Antibody Fv variants against a bacterial DUF3630 family protein

The Fv covers a surface of the bacterial DUF3630 family protein made up of two loops, the neighbouring strands and part of a helix near the C terminus. Structures and binding outcomes alike are predictions drawn from a modelled interface, not measurements.

Target sequence: MIKISLNKDKIRFINLHKSFFAELSNTSCDIDDNKVSIYENSNQNLDPASIELKIIDGSYQIYFWDGYSLADKYSTDNYDEALSQFKKFAKRLSKNLRRFSD

Starting design: VH: EVQLVESGAEVKKPGSSVKVSCKASGYEFSIHAVHWVRQAPGQGLEWMGGILTARDSIYYAQKFQGRVTITADESTSTAYMELSSLRSEDTAVYYCARHLVGKRYALGVWGQGTTVTVSS VL: QSALTQPASVSGSLGQSVTISCTGTSSDVGRLKHVSWYQQHPGKAPNLMIYEDKRQSGVSNRFSGSKSGNTASLTISGLQAEDEADYYCSSLADREPVVFGGGTKLTVL

A model of the two together, with the target as the first chain:
């Protein structure tokens, strides 16, 4: 089993965050060895929208949280598939946040 | 079919507590929050708090902070709301509700309501 | 003193249209994010009708929602007797996931 540290790939996630969310000054990207999160910084919602890429029991779990509920998820053992799906969720999140700003 | 079924009506004395249950069925309980909303006679709707067990999150409205306790039992798919130090102004119908999947802030499923009457 | 202001009552005749307004009155709801509309008949739980610009499944196309600036509107066309109910808007607020307006009683004449 190949163990991936998401933090060792942090430049990829930093660039992804900047690419989709640069015009939205109210988001953050947190990166550690087993989890990457992109989320809305909001005092308007106790559970703001977010996406996560997590390593759980040797697989990649990709979650889309749409405030108070899990709206979508994806699971894979392949890192490239996990990155592709996380990027799709990031694009979806950025579109959703733009639709509700101003 | 997604359903929320609440416990029966309660009559309480001032100073006591009430605990209302909300049993969920037809969906994965842990990944969707359950919210509590009350309505005093002839009055509007008032959000009290909610719980999302998959993220260990419990939310309380500022007005009720310190008097309301929200819990859940995942094994029975049941949420609970306990309101303490009851006053006559707490006489109301208490609803549990759930958001539509993927439609946050839209409470699409409601319990039938639990009437709580506080009188001496 | 709800952060969302609705008229206390509106009325209309059978077959006519009515519009119920919902206006943000404080900074925490001023742009009206994620507005929803609920119908409540006496003795019943609220029923979600509109969320953002969409109808809940099973809701008649006589019901529609719109928003302009700081005001959301629920329009009910072709009024029927069963439309007589209380109507509530809701929105996101700074410290709460949902804040309800004070409600509007619709009377069908």
């Amino acid at each position: 089993m190949i163990k991936i540290s998401l933090n060792k790939d942090k430049i990829r996630f930093i660039n992804l965050h900047k690419s989709f969310f640069a015009e939205l000054s109210n988001t953050s990207c947190d990166i550690d060895d087993n989890k990457v999160s992109i989320y809305e910084n909001s005092n308007q919602n106790l559970d703001p929208a977010s996406i996560e890429l997590k390593i759980i029991d040797g697989s990649y779990q990709i979650y889309f949280w749409d405030g108070y509920s899990l709206a979508d998820k994806y699971s894979t053992d392949n890192y490239d598939e996990a990155l592709s799906q996380f990027k799709k969720f990031a694009k979806r999140l950025s579109k959703n946040l733009r639709r509700f700003s101003d | 079919e997604v359903q929320l079924v609440e416990s029966g009506a309660e009559v309480k004395k001032p100073g006591s507590s009430v605990k209302v249950s909300c049993k969920a069925s037809g969906y994965e309980f842990s990944i969707h929050a359950v919210h509590w909303v009350r309505q005093a006679p002839g009055q509007g709707l008032e959000w009290m708090g909610g719980i999302l067990t998959a993220r260990d999150s419990i939310y309380y409205a500022q007005k009720f902070q310190g008097r309301v306790t929200i819990t859940a039992d995942e094994s029975t798919s049941t949420a609970y709301m306990e309101l303490s130090s009851l006053r006559s102004e707490d006489t109301a119908v208490y609803y549990c509700a759930r958001h539509l999947v993927g439609k946050r802030y839209a409470l699409g499923v409601w319990g039938q309501g639990t009437t709580v009457t506080v009188s001496s | 003193q709800s952060a969302l202001t609705q008229p206390a009552s509106v009325s209309g005749s059978l077959g006519q249209s009515v519009t119920i307004s919902c206006t943000g009155t404080s900074s925490d709801v001023g742009r009206l994010k994620h507005v929803s509309w609920y119908q409540q008949h006496p003795g019943k739980a609220p029923n979600l009708m509109i969320y953002e610009d969409k109808r809940q499944s099973g809701v008649s196309n006589r019901f529609s929602g719109s928003k302009s600036g700081n005001t959301a509107s629920l329009t009910i066309s072709g009024l029927q007797a069963e439309d007589e109910a209380d109507y509530y808007c809701s929105s996101l607020a700074d410290r709460e996931p949902v804040v309800f307006g004070g409600g509007t009683k619709l009377t069908v004449l």

Numbering is sequential along each chain. Binder residues are marked VH or VL, and unmarked residues belong to the target. Each round modifies the best design so far, called the reference, which is initially the starting design.

1. Tyrosine in place of VL Ala93 is combined with valine in place of VL Pro97, both in CDR-L3. The alanine grazes Gln44, and the proline rests against Tyr68. The variant shows poorer predicted binding and is set aside. Its pose is too uncertain to reveal new contacts or which substitution is responsible.

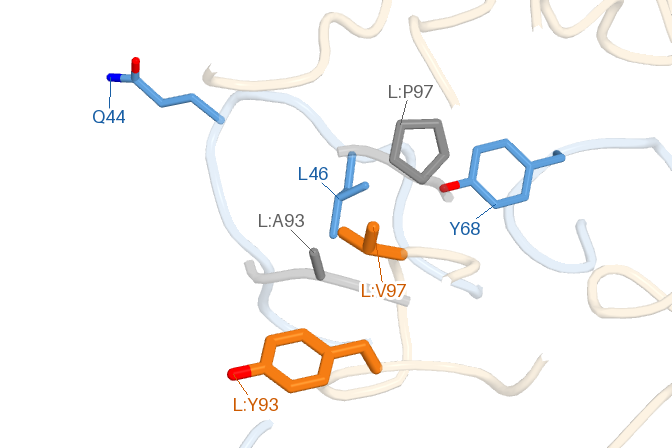
Valine in place of VL Pro97 and tyrosine in place of VL Ala93 are shown near Gln44, Leu46 and Tyr68, with old side chains gray, new ones orange and target residues blue. Throughout, dashed lines are the polar contacts of just the one model drawn; the description keeps to bonds found in a majority of the models.

2. Tyrosine is tried in place of VH His99, a CDR-H3 residue lying against Tyr68. The substitution appears highly detrimental to predicted binding, and the reference stands. No reliable pose emerges, but the larger ring plausibly crowds the space beside Tyr68.

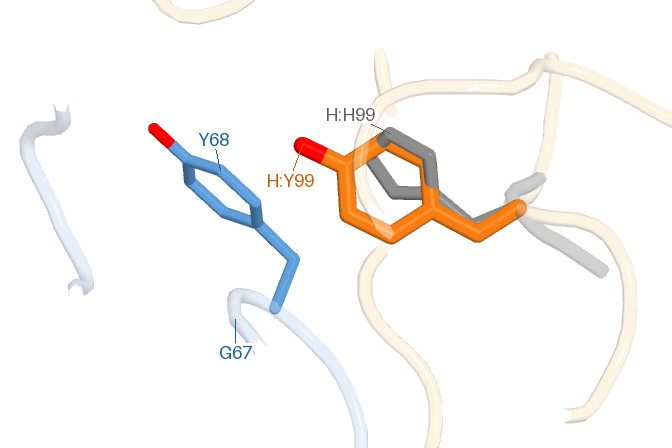
Tyrosine in place of VH His99 is overlaid on the reference pose beside Gly67 and Tyr68.

3. Phenylalanine in place of VH Ile31 (CDR-H1) accompanies serine in place of VL Asp94 (CDR-L3). The isoleucine contacts Leu70 and shares a backbone hydrogen bond with it, while the aspartate meets Gln44. Assessed against the target, the pair gains predicted affinity and becomes the reference. VH Phe31 keeps both Leu70 interactions and also reaches Tyr63 and Trp65, and VL Ser94 adds a backbone hydrogen bond with Asn45. Nearby, VH Glu28 forms a salt bridge with Lys73. Broader aromatic packing may contribute, although neither substitution is tested alone.

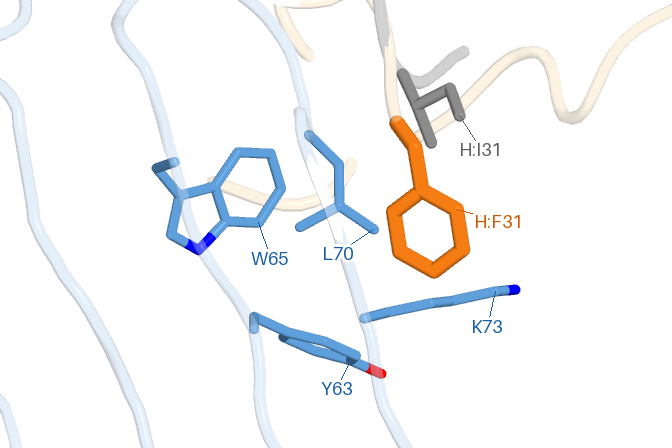
Phenylalanine in place of VH Ile31 is shown with Tyr63, Trp65, Leu70 and Lys73.

4. This round puts asparagine in place of VH Gly102 (CDR-H3), tyrosine in place of VL Leu32 (CDR-L1) and aspartate back in place of VL Ser94. The glycine skims Asp66, Ser69 and Ala71, the leucine has no stable partner, and the serine engages Gln44 and Asn45. Computed binding improves on the reference, and all three are carried forward. VH Asn102 hydrogen-bonds to Arg92, perhaps offsetting the bonds lost between VL position 94 and Asn45 and between VH Tyr59 and Asp47. VL Tyr32 makes no lasting contact.

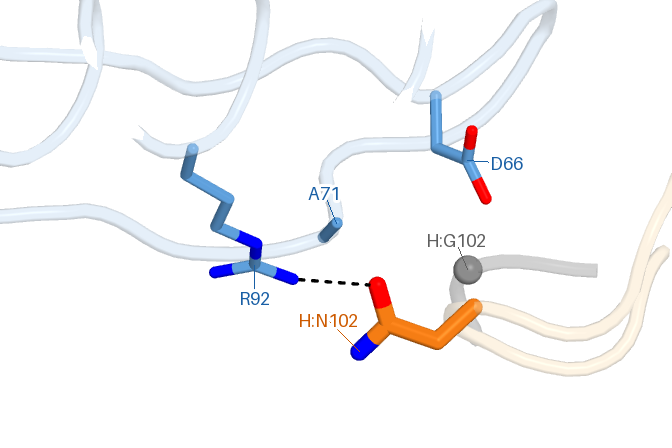
Asparagine in place of VH Gly102 is shown with Asp66, Ala71 and Arg92.

5. Isoleucine in place of VH Tyr59 (CDR-H2) is paired with serine in place of VL Arg95 (CDR-L3). The tyrosine lies against Leu46 and Tyr68; the arginine contacts Leu46 and hydrogen-bonds to the backbone of Asn43 and Gln44. The prediction reads as a large loss in affinity, so neither is kept. VH Ile59 retains only Leu46, and VL Ser95 disengages. A looser hold on the Leu46 loop is the likely cause.

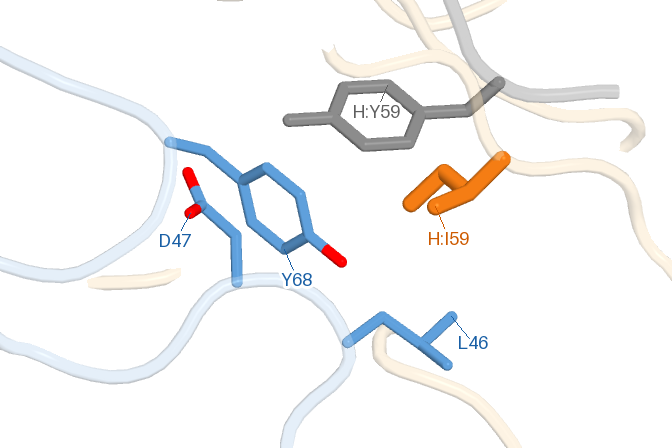
Isoleucine in place of VH Tyr59 is shown with Leu46, Asp47 and Tyr68.

6. Aspartate in place of VH Arg55 (CDR-H2) comes with serine in place of VH Asn102. The arginine forms salt bridges with Asp47 and Glu52, hydrogen-bonds to Ser50 and leans on Trp65; the asparagine bonds to Arg92. The variant shows much poorer predicted binding and is dropped. No dependable pose is obtained. Repulsion between the new aspartate and the two acidic target residues is a reasonable inference, though the serine may share responsibility.

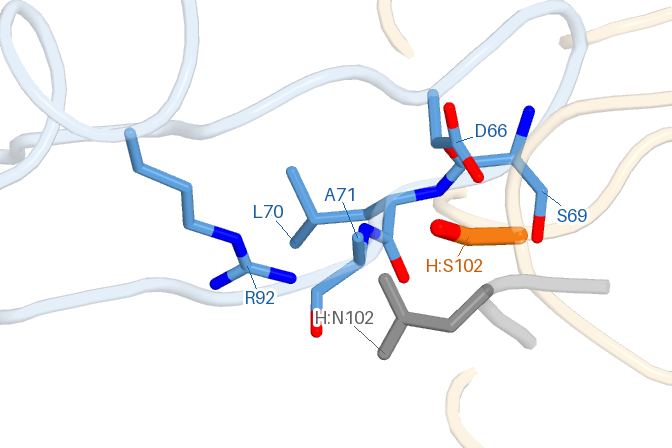
Serine in place of VH Asn102 is overlaid on the reference pose near Asp66, Ser69, Ala71 and Arg92.

7. Isoleucine in place of VH Tyr59 is now tested alone, removing the ring that meets Leu46 and Tyr68. It appears strongly detrimental to modelled binding and is not adopted. The isoleucine still touches both residues, while VL Arg95 loses its backbone hydrogen bond with Gln44. These contacts hardly explain so large a loss, though a branched side chain may fit less closely than a flat ring. This substitution could by itself account for round 5.

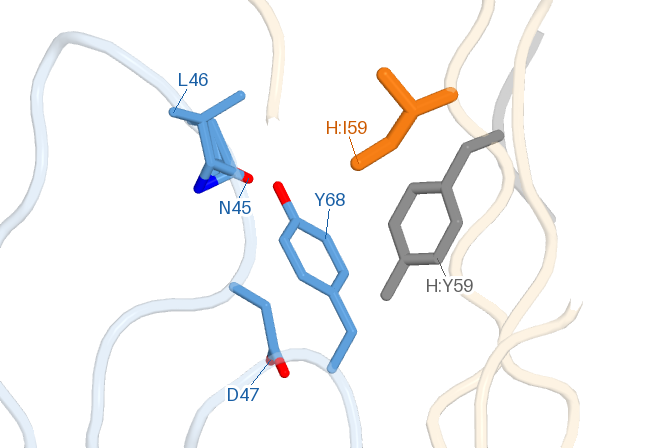
Isoleucine in place of VH Tyr59 is shown with Asn45, Leu46, Asp47 and Tyr68.

8. Tyrosine is introduced in place of VH Asn102, the hydrogen-bond partner of Arg92. Evaluated against the target, the variant loses predicted affinity, leaving the reference unchanged. The tyrosine gives up that bond and only brushes Ala71, although VH His35 regains contact with Tyr68. The ring seems to add bulk without finding a surface to cover.

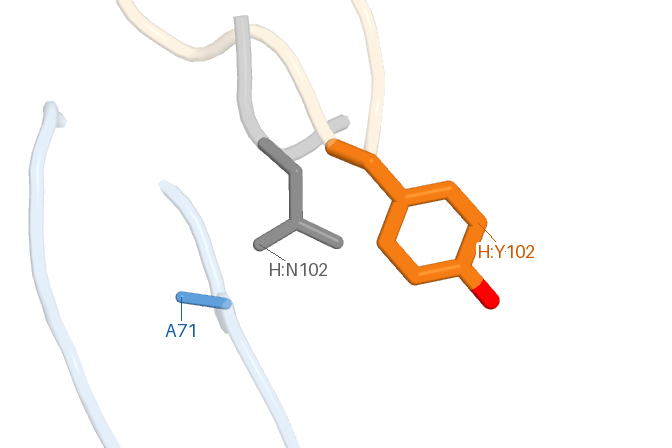
Tyrosine in place of VH Asn102 is shown near Ala71, with the earlier binder overlaid on the new pose.

9. The substitutions are leucine in place of VH Ala33 (CDR-H1), leucine in place of VH Asn102 and aspartate in place of VH Tyr105 (CDR-H3). The alanine touches Tyr68 and shares a backbone hydrogen bond with it, the asparagine bonds to Arg92, and the tyrosine covers Gly67 and Tyr68. Computed binding falls below that of the reference, which is retained. VH Leu33 preserves both Tyr68 interactions, VH Leu102 trades Arg92 for Ala71, and VH Asp105 finds no steady partner. Either the missing ring or the missing hydrogen bond could contribute.

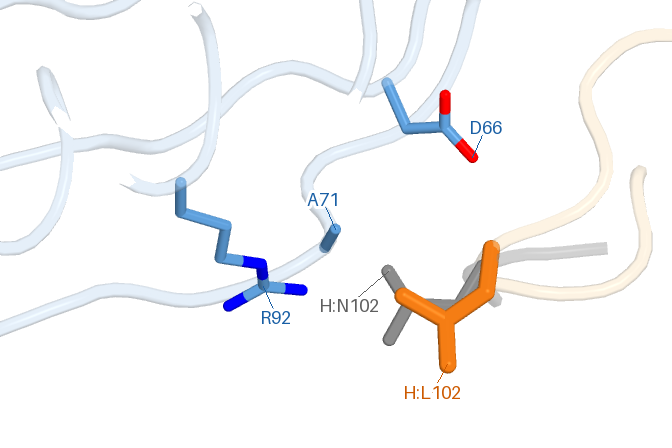
Leucine in place of VH Asn102 is shown with Asp66, Ala71 and Arg92.

10. Valine goes in place of both VH His35 (CDR-H1) and VL His34 (CDR-L1), with glycine back in place of VH Asn102. The VH histidine grazes Tyr68, the VL histidine rests on Phe100, and the asparagine bonds to Arg92. The prediction points to a gain in affinity, and this variant becomes the reference. VH Val35 makes no stable contact, VL Val34 stays on Phe100, and the VH Gly102 backbone hydrogen-bonds to Ser69. The pose shifts, bringing framework residue VH Trp47 onto Leu46, VH Tyr59 onto Asp47 and VH Arg104 onto Tyr68, while VH Phe31 leaves Tyr63 and VH Tyr105 leaves Tyr68. The smaller side chains may together let the Fv settle differently, making the Arg92 bond dispensable.

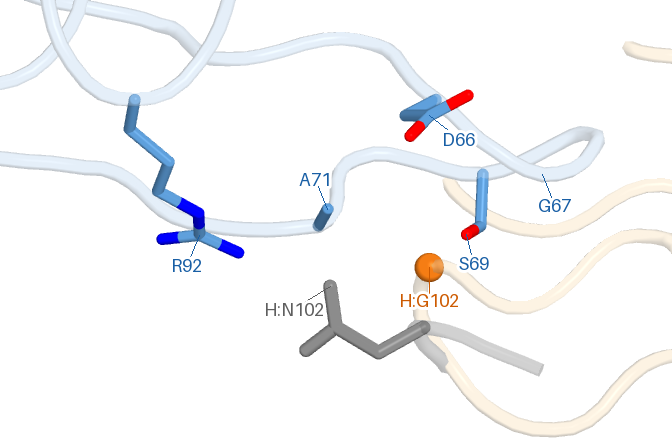
Glycine in place of VH Asn102 is shown with Asp66, Gly67, Ser69, Ala71 and Arg92.

11. Methionine in place of VH Ala33 joins threonine in place of VH Leu52 (CDR-H2) and histidine in place of VH Arg104 (CDR-H3). The alanine holds Tyr68, the leucine meets Trp65, and the arginine lies across Gly67 and Tyr68 while hydrogen-bonding to Asn45. The variant shows far poorer predicted binding and is discarded. VH Met33 keeps the Tyr68 interactions, but the threonine and histidine make only glancing contacts. The Fv moves, and VH Arg55 loses its salt bridge with Glu52. Thinner packing around Trp65 and Tyr68 is a plausible reason.

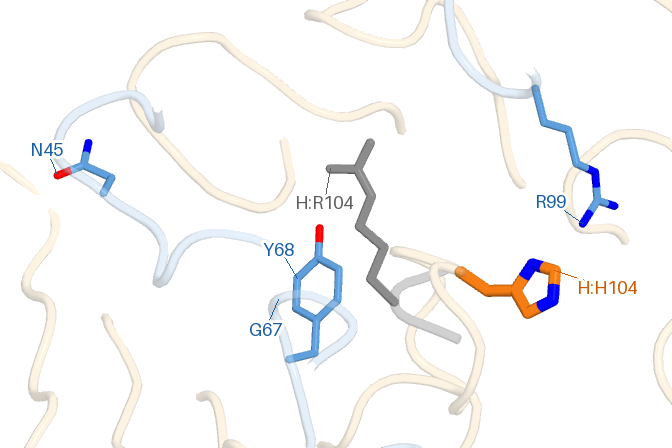
Histidine in place of VH Arg104 is shown with Asn45, Gly67, Tyr68 and Arg99.

12. Serine is tried in place of VL Glu52, a CDR-L2 residue that forms a salt bridge with Arg99 on the target helix. The substitution appears severely detrimental to predicted binding and is not retained. The serine has no lasting contact, and VH Trp47 and VL Arg95 also lose interactions with the Leu46 loop. The charge pair may therefore help orient the whole Fv.

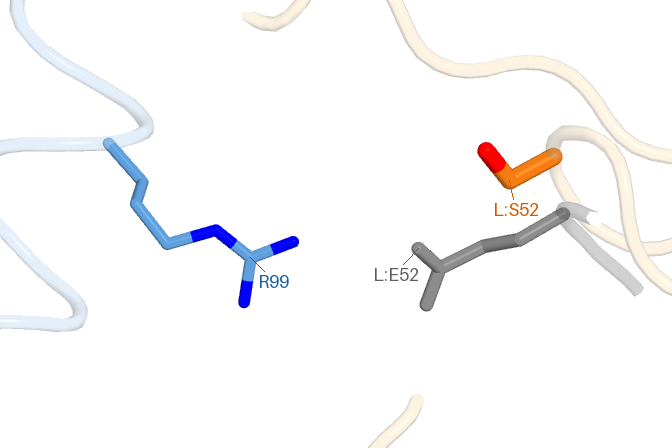
Serine in place of VL Glu52 is shown with Arg99.

13. This round combines serine in place of VH His32 (CDR-H1), arginine in place of VH His99 and alanine in place of VL Pro97. VH His32 sits against Ser69, and the other two against Tyr68. Modelled with the target, the variant suffers a large loss in affinity, and the reference stands. Its pose is unresolved, so disruption of the fit around Tyr68 remains an inference, though one consistent with rounds 1 and 2.

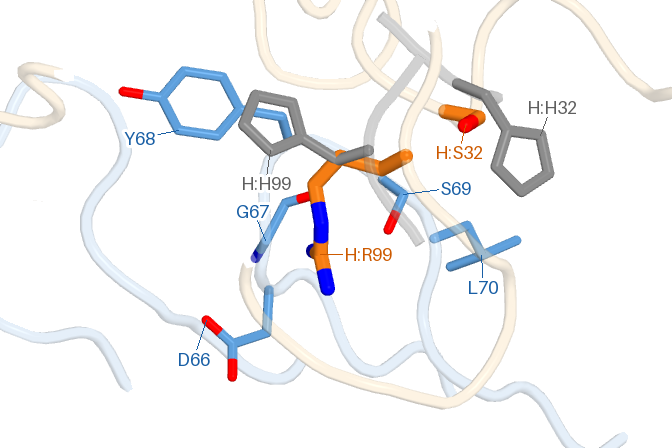
Arginine in place of VH His99 and serine in place of VH His32 are overlaid on the reference pose beside Asp66 through Leu70.

14. Tryptophan in place of VH Ala33 is tested with phenylalanine in place of VH Arg55 and methionine in place of VH Tyr59. The alanine holds Tyr68, the arginine engages Ser50, Glu52 and Trp65, and the tyrosine spans Leu46, Asp47 and Tyr68, hydrogen-bonding to Asp47. Computed binding drops far below that of the reference, and none is kept. The variant cannot be placed reliably. Crowding at Tyr68 and removal of polar partners for the acidic residues are both possible causes.

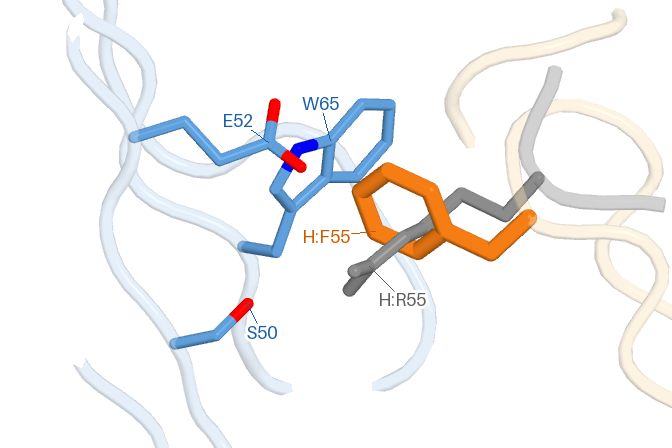
Phenylalanine in place of VH Arg55 is overlaid on the reference pose near Ser50, Glu52 and Trp65.

15. Asparagine is introduced in place of VL Asp94, which lightly touches Gln44 and Asn45. The prediction reads as a gain in affinity, making this the reference. The asparagine is just as peripheral, although VH Lys103 gains a backbone hydrogen bond to Asp66. Local contacts do not explain the gain; a neutral amide may cost less to shield from water than a carboxylate.

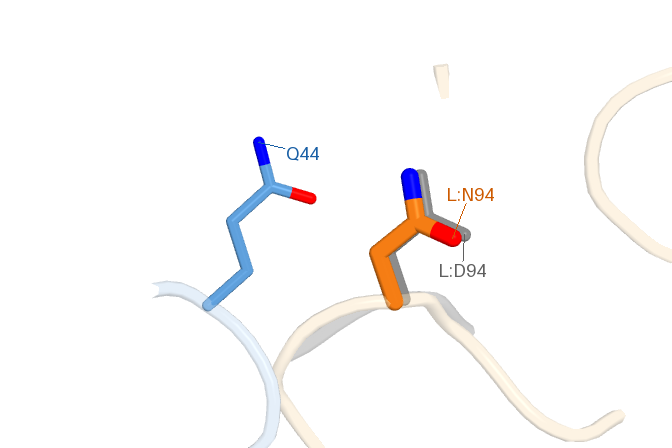
Asparagine in place of VL Asp94 is shown with Gln44.

16. Phenylalanine in place of VH Leu52 accompanies serine in place of VL Arg95. The leucine contacts Trp65 and Tyr68; the arginine lies along Gln44 and Leu46, sharing a backbone hydrogen bond with the latter. The variant shows poorer predicted binding and is set aside. VH Phe52 adds contacts with Asp47 and Ser69, but VL Ser95 merely skims its loop, VH Trp47 leaves Leu46, and VH Tyr59 loses its hydrogen bond to Asp47. These losses may outweigh the extra packing, though the two substitutions are not separated.

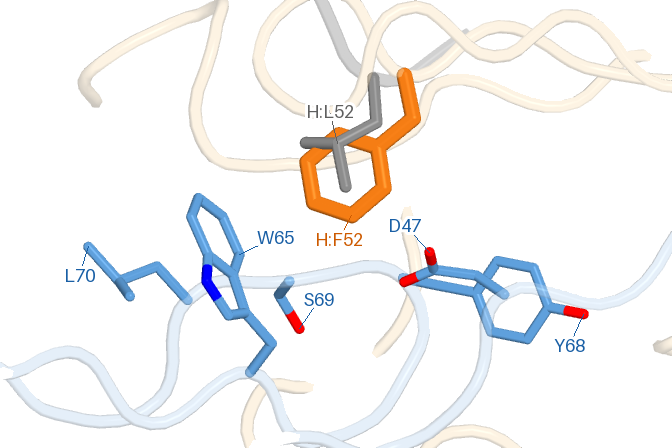
Phenylalanine in place of VH Leu52 is shown with Asp47, Trp65, Tyr68, Ser69 and Leu70.

The best design overall is that of round 15, which has a confidently modelled interface and is predicted to bind far better than the start. It differs from the start by VH Phe31, VH Val35, VL Tyr32, VL Val34 and VL Asn94.

Final design: VH: EVQLVESGAEVKKPGSSVKVSCKASGYEFSFHAVVWVRQAPGQGLEWMGGILTARDSIYYAQKFQGRVTITADESTSTAYMELSSLRSEDTAVYYCARHLVGKRYALGVWGQGTTVTVSS VL: QSALTQPASVSGSLGQSVTISCTGTSSDVGRYKVVSWYQQHPGKAPNLMIYEDKRQSGVSNRFSGSKSGNTASLTISGLQAEDEADYYCSSLANREPVVFGGGTKLTVL

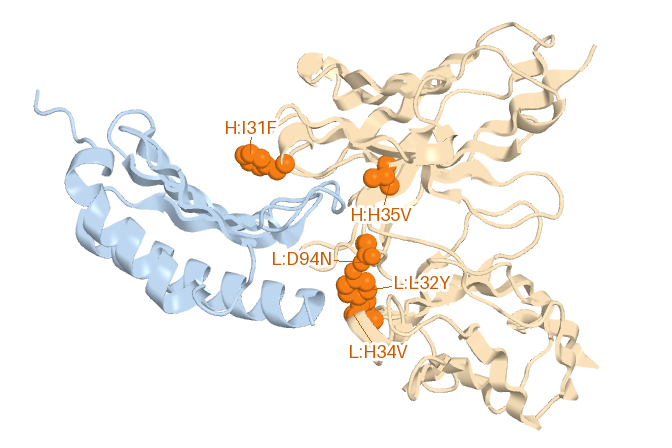
The final complex is shown with the target pale blue, the binder pale orange and side chains that differ from the start as orange spheres.

The predictions favor a binder that surrounds Tyr68, here with VH Ala33, VH Trp47, VH Leu52, VH Tyr59, VH His99, VH Arg104 and VL Pro97, and secures its loop through backbone hydrogen bonds from VH Phe31 and VH Ala33. At the Leu46 loop they favor the aromatic VH Tyr59, the long VL Arg95 and a neutral amide at VL position 94. Complementary charges flank this core: VH Arg55 faces the target's Glu52, and VL Glu52 faces Arg99. Aromatic and aliphatic side chains (VH Tyr105, VL Tyr32, VL Val34 and VL Leu92) cover Phe100.

Single substitutions argue against isoleucine at VH position 59, tyrosine at VH positions 99 and 102, and serine in place of the acidic VL Glu52. Combined substitutions suggest, less firmly, keeping an aromatic ring at VH position 31, keeping small residues at VH positions 35 and 102 and VL position 34, and avoiding an acid at VH position 55.